The target is an EthD family reductase from a Dehalococcoidia bacterium.

Target sequence: MSRQRFIYQLTIQCSPQMEAEFNKWYDEVHIPLVMRGGMLKAISRYKVTDAIETNVSKYLTVCEFEDRAAFEKWLASDILAEAKADREKTMGGKDVVWTSRAFYEPMARFGV

Starting nanobody, numbered sequentially along the chain: QVQLVESGGGLVQVGGSLRLSCVVSGSINSLGDIGWYRQAPGKRREMVADIIIGGFTLYAGSVKGRFTISRDNAKKTSYLQMNNVKPEDTGVYYCRLEPRRDYWGQGTQVTVSS

Backbone model:
């Protein structure tokens, strides 16, 4: 029986001038760093195409952990600290902002 | 409007200790991630320690075991306890608050002398 996963959700906004550099760094450097250790099972990225609301960030990242315990192990490891250090080194002072962050526990699943 | 003010910097001998404070003022509902960064002359600013969502603490490898970050939510204050300091710890120490957009303090100088 497949279980729904614990979610860490983020949104990111950047200037048009930063998109190419941000996306290359994010996909090739940042995501591989945060996925070390096997505690993070998947990361899915999305780009906004249409927004109904006026205050919507351009990029969405969804991080999937098996459960809260896996998420807490990931937080207790050196992984996030190394990733934040690299982010400041590479992206510090550039027009890239993490605009929203939240954690979600499974509730229910419907449909196919 | 949010302001961050660091204090507690100064001269400290190698192997000594120093405690930095960061007072957050203004209209905020949550501290989010609050942490400490430093910049040595001619170098890029680097992460030192952070308290993230959920209350977990993160440390750069170079300070792990020597520095301790904490916060007092009632006083809206973050602390960085620096123990067993080394010459490479010299620099300007900034506090950072990451709700939606980064907020930074003005910095406080730490100088480690031999």

All structures and outcomes here are computed rather than measured, so experiments could tell a different story.

Q: What happens with E98->D and R100->I in the binder's CDR3?

A: The pair is disfavored by the calculation, so the starting design remains the baseline. Binder E98 forms salt bridges with target K84 and R87 and a backbone hydrogen bond to target R101, while binder R100 only grazes target V97, W98 and T99. The shorter aspartate may struggle to reach the positive charges, but the variant has no reliable pose in which to check this.

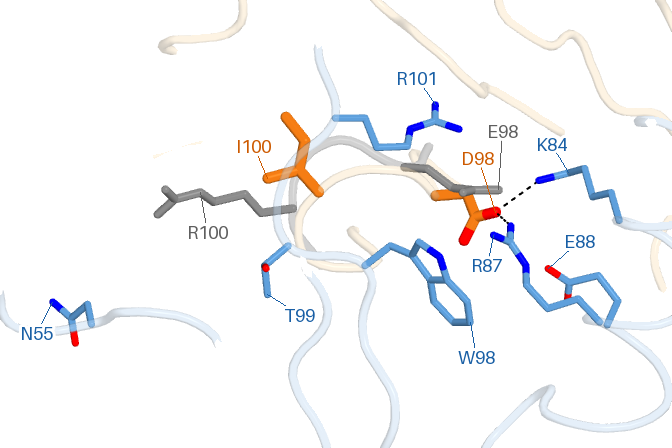
E98->D and R100->I near target K84, R87, W98, T99 and R101, with old side chains gray, new ones orange and target residues blue. These views use one predicted model apiece and draw its polar contacts as dashes; only those that persist from model to model count as bonds in the text.

Q: How does the binder fare with L58->F in CDR2 and R101->I in CDR3?

A: It scores below the baseline. Binder L58 rests against target L80, A81 and K84, whereas binder R101 just brushes target D95 and V97. The variant cannot be placed with confidence, and either change could be responsible.

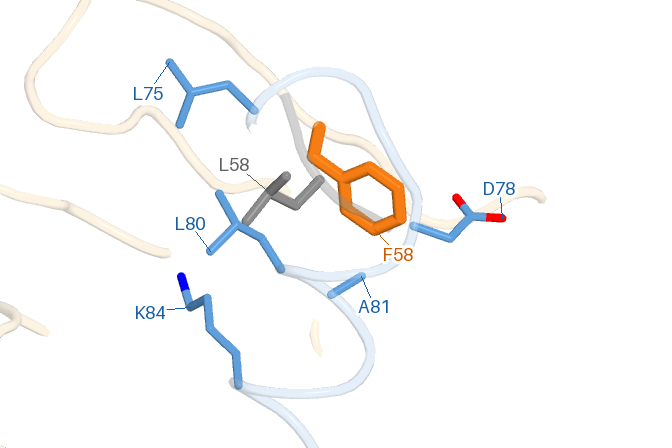
L58->F beside target L75, L80, A81 and K84.

Q: And L58->F by itself?

A: This change is expected to hurt and is dropped. The pose is again uncertain, so phenylalanine alone is enough to unsettle the prediction. The helical surface around target L80 and A81 may accommodate leucine more easily than a broad, rigid ring.

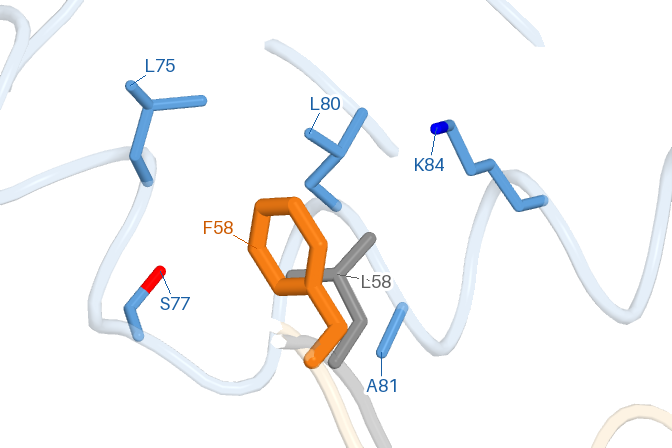
L58->F with target L75, S77, L80, A81 and K84.

Q: What about D33->N in CDR1 together with F56->I in CDR2?

A: Predicted affinity is lower, and the baseline stands. Binder D33 pairs with target K84 and R101, and binder F56 lies against target E72 and L75. Asparagine gives up the charge those salt bridges need, and isoleucine gives up the flat ring. Either loss could matter, and no dependable pose emerges.

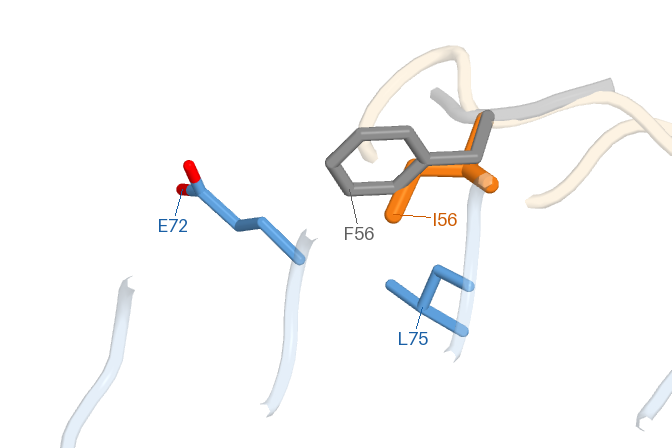
F56->I near target E72 and L75, with the variant laid onto the earlier design's pose.

Q: What do I53->L and F56->Y do in CDR2?

A: The variant scores about level with the baseline and is not adopted. Binder L53 keeps isoleucine's contact with target F103 and also reaches Y8 and F71. Binder Y56 stays on target L75 but exchanges E72 for F71, and framework R44 settles against target K89. These aromatic neighbors seem to tolerate the new side chains, though the added contacts bring no clear predicted gain.

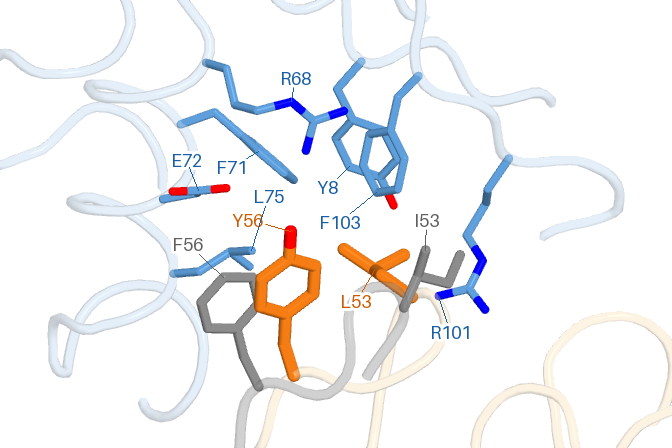
I53->L and F56->Y among target Y8, F71, E72, L75 and F103.

Q: How do I53->M and L58->R compare?

A: They underperform in silico and are set aside. In the baseline, binder I53 meets target F103 and binder L58 covers target L80, A81 and K84. Arginine would bring a positive charge to a largely nonpolar patch beside a lysine, a plausible drawback. Without a trustworthy pose, its effect cannot be separated from methionine's.

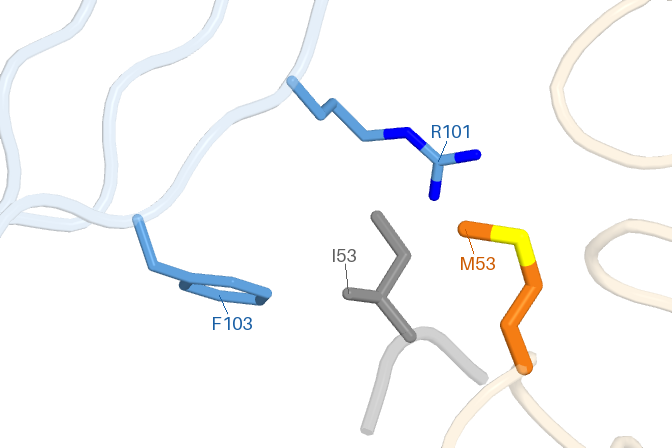
I53->M near target R101 and F103, with the variant laid onto the earlier design's pose.

Q: What comes of F56->L with Y59->R, both in CDR2?

A: The calculation disfavors them, leaving the baseline unchanged. Leucine offers less surface than binder F56 to target E72 and L75, while arginine replaces a tyrosine that scarcely meets target A81. Losing the ring at 56 is a possible cause, but the modelled complex is too uncertain to show it.

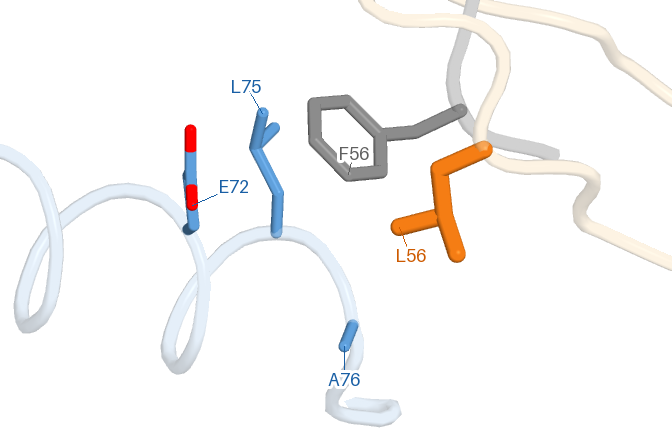
F56->L beside target E72, L75 and A76.

Q: What is the effect of D33->E plus I53->L?

A: The pair scores below the baseline and is discarded, with no reliable pose. Glutamate keeps the charge that binder D33 presents to target K84 and R101, but on a longer chain. Leucine at 53, next to target F103, was tolerated alongside Y56. That points tentatively to position 33, although the accompanying changes differ.

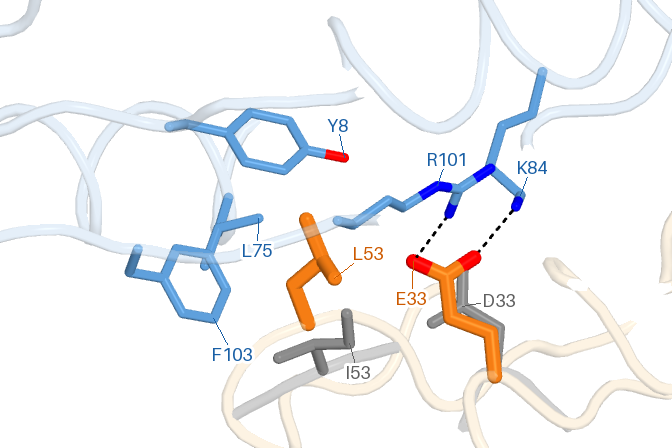
D33->E and I53->L with target Y8, L75, K84, R101 and F103.

Q: How does I53->P in CDR2 work with R100->Q in CDR3?

A: The variant outperforms the baseline in silico, and both changes carry forward. Binder P53 touches target F103 more lightly than isoleucine does. Binder Q100 forms a backbone-to-backbone hydrogen bond with T99 in a target strand, where arginine only skimmed the surface. Proline may stiffen CDR2, and glutamine may let CDR3 settle against the strand, but neither is tested alone.

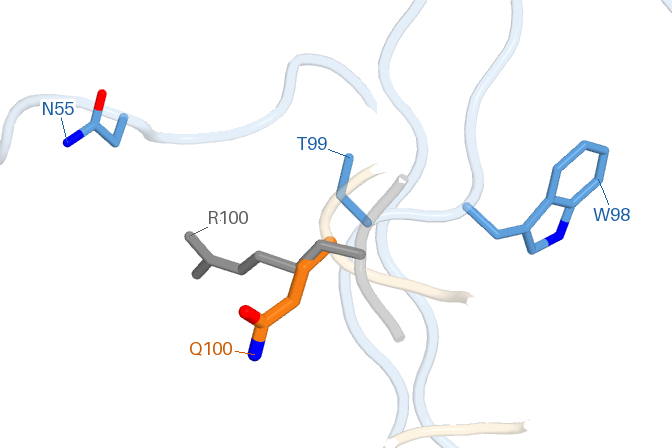
R100->Q near target N55, W98 and T99.

Q: What follows from D33->T and L58->I?

A: Predicted affinity is far lower, so neither is kept. Threonine cannot replace binder D33's salt bridges to target K84 and R101. Isoleucine branches closer to the backbone than binder L58 and may fit target L80 and A81 less well. Both explanations are tentative, as the variant's placement is unresolved.

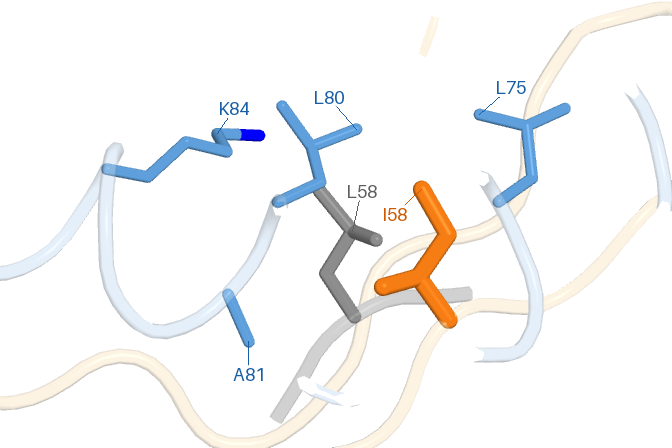
L58->I beside target L75, L80, A81 and K84.

Q: What does G54->L do in CDR2?

A: It is favored by the calculation and joins the baseline. Glycine has no lasting target contact, whereas binder L54 lies against target F103. Binder P53 also closes onto F103, and binder F56 gains target A76. The likely benefit is a nonpolar side chain covering an aromatic surface that glycine cannot reach.

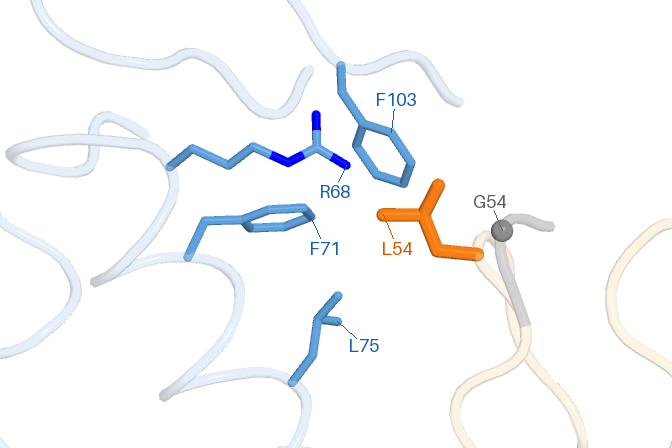
G54->L among target R68, F71, L75 and F103.

Q: And D102->S in CDR3?

A: The change is expected to hurt, so D102 stays. Neither residue contacts the target steadily, yet binder P53 loses target F103, binder F56 loses target A76, and binder E98 loses its salt bridge to target K84. Aspartate may support the interface indirectly, perhaps through the shape of CDR3.

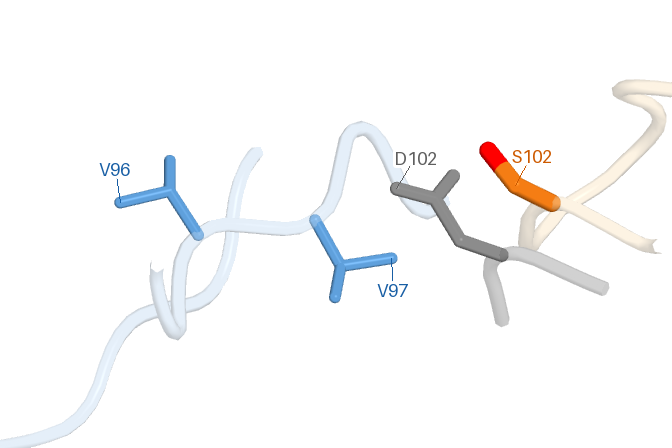
D102->S with target V96 and V97.

Q: How does the binder respond to P99->A in CDR3?

A: Predicted affinity is higher, and A99 enters the baseline. Proline only brushes target W98 and R101, and alanine makes no persistent contact, so the contacts do not explain the gain. Removing proline's backbone constraint may help the loop position its neighboring residues.

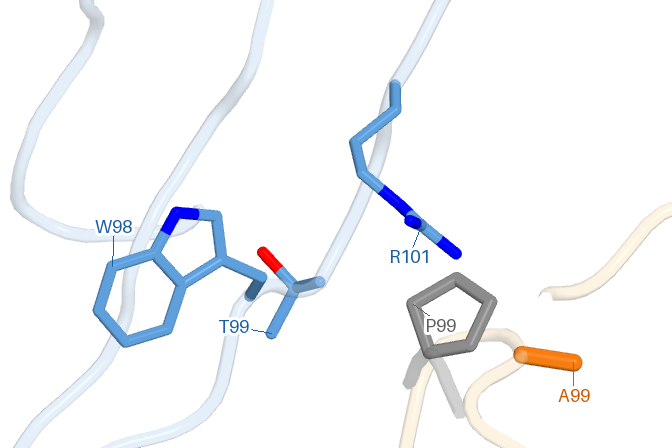
P99->A near target W98, T99 and R101.

Q: What about D50->Y in CDR2 with Q100->N in CDR3?

A: The variant scores far below the baseline and is dropped. Binder D50 both nestles against target K84 and forms a salt bridge with it, while binder Q100 by now only grazes target V97, W98 and T99. A bulky, neutral tyrosine at 50 seems the likelier problem, though the changes come together and yield no credible pose.

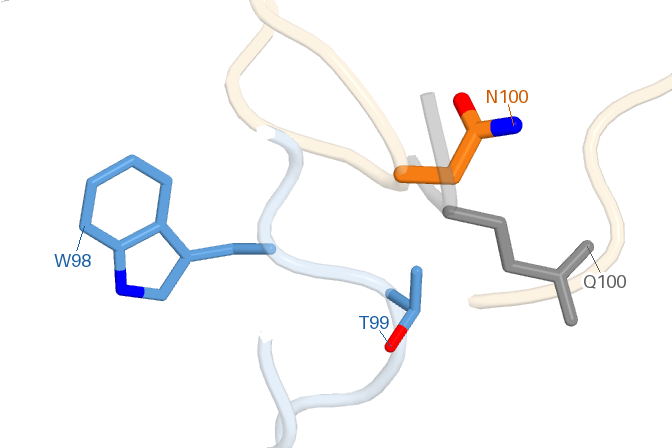
Q100->N beside target W98 and T99.

Q: What happens with G32->S in CDR1 and F56->L in CDR2?

A: They underperform by a wide margin in silico, and the baseline holds. Binder F56 spans target E72, L75 and A76, but leucine keeps only L75. Serine loses binder G32's faint contact with target R101, and framework M47 loses target A85. The reduced coverage suggests that the helix suits a ring at 56, though serine may contribute too.

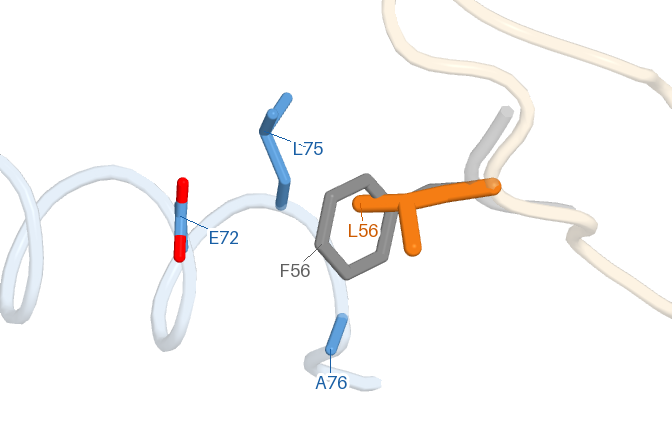
F56->L with target E72, L75 and A76.

Q: How do D33->E in CDR1 and R101->T in CDR3 fare?

A: They are strongly disfavored by the calculation and are not retained. Binder E33 keeps the salt bridges to target K84 and R101 and also leans against the latter, while binder T101 loses arginine's slight touch on target V97. Binder R96 gains a salt bridge to target E88, and binder M47 loses target A85. These contacts do not account for so large a drop.

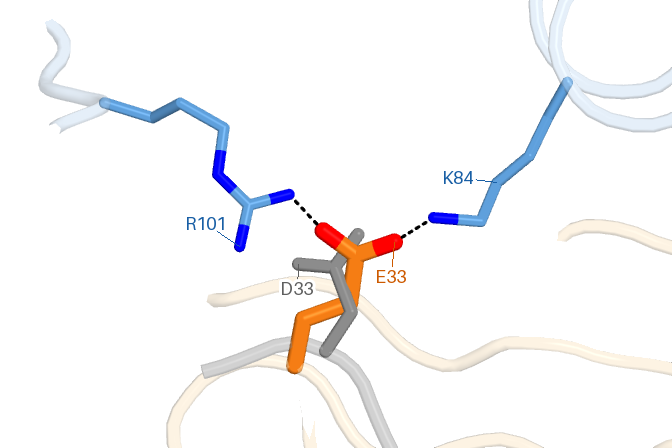
D33->E with target K84 and R101.

Q: What do I52->V and F56->Y do in CDR2?

A: Together they score above the baseline, and both are kept. Binder V52 retains target L75 and adds K84. Binder Y56 keeps the ring's contacts with target E72, L75 and A76 and adds a hydrogen bond to E72, a natural partner for a hydroxyl. Binder L54 also gains target E72, and binder L58 gains target A76. Tyrosine gave no clear predicted gain earlier with L53, so its value may depend on its neighbors, or valine may supply the benefit.

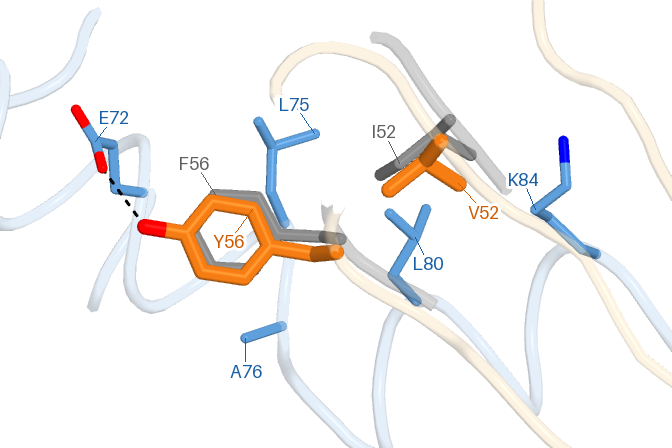
I52->V and F56->Y among target E72, L75, A76, L80 and K84.

Q: Which design comes out best overall?

A: The one carrying I52->V, I53->P, G54->L, F56->Y, P99->A and R100->Q. It far outperforms the starting nanobody in silico, and its interface is predicted with confidence.

Final sequence: QVQLVESGGGLVQVGGSLRLSCVVSGSINSLGDIGWYRQAPGKRREMVADIVPLGYTLYAGSVKGRFTISRDNAKKTSYLQMNNVKPEDTGVYYCRLEAQRDYWGQGTQVTVSS

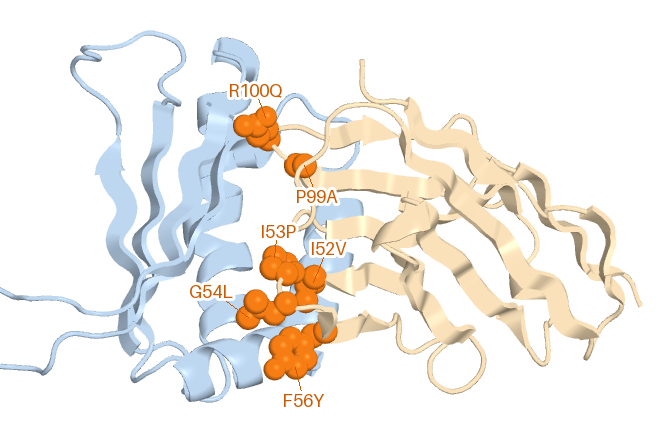
The final complex, with the target pale blue, the binder pale orange and side chains that differ from the start as orange spheres.

Q: What does this target want from a binder?

A: The predictions favor acidic side chains facing its positive residues. Binder D33 pairs with target K84 and R101, D50 with K84, and E98 with K84 and R87. Every variant altering these positions scores lower, even with the charge preserved, although each also carries another change. In the framework, binder R45 and K64 complement target E88 and D78, while Y37 meets target E88 and M47 meets K84 and A85. These framework positions are never varied.

The calculation also favors a close, mostly nonpolar CDR2 surface: V52 against target L75 and K84, P53 and L54 against F103, an aromatic ring at 56 over E72, L75 and A76, and leucine at 58 over A76, L80 and A81. In CDR3, it prefers alanine to proline at 99 and favors glutamine at 100, the latter only as tested with P53.

The clearest changes to avoid are L58->F and D102->S, each expected to hurt on its own. Paired changes also argue against aliphatic residues at 56, other replacements at 58, and removing the binder's R101.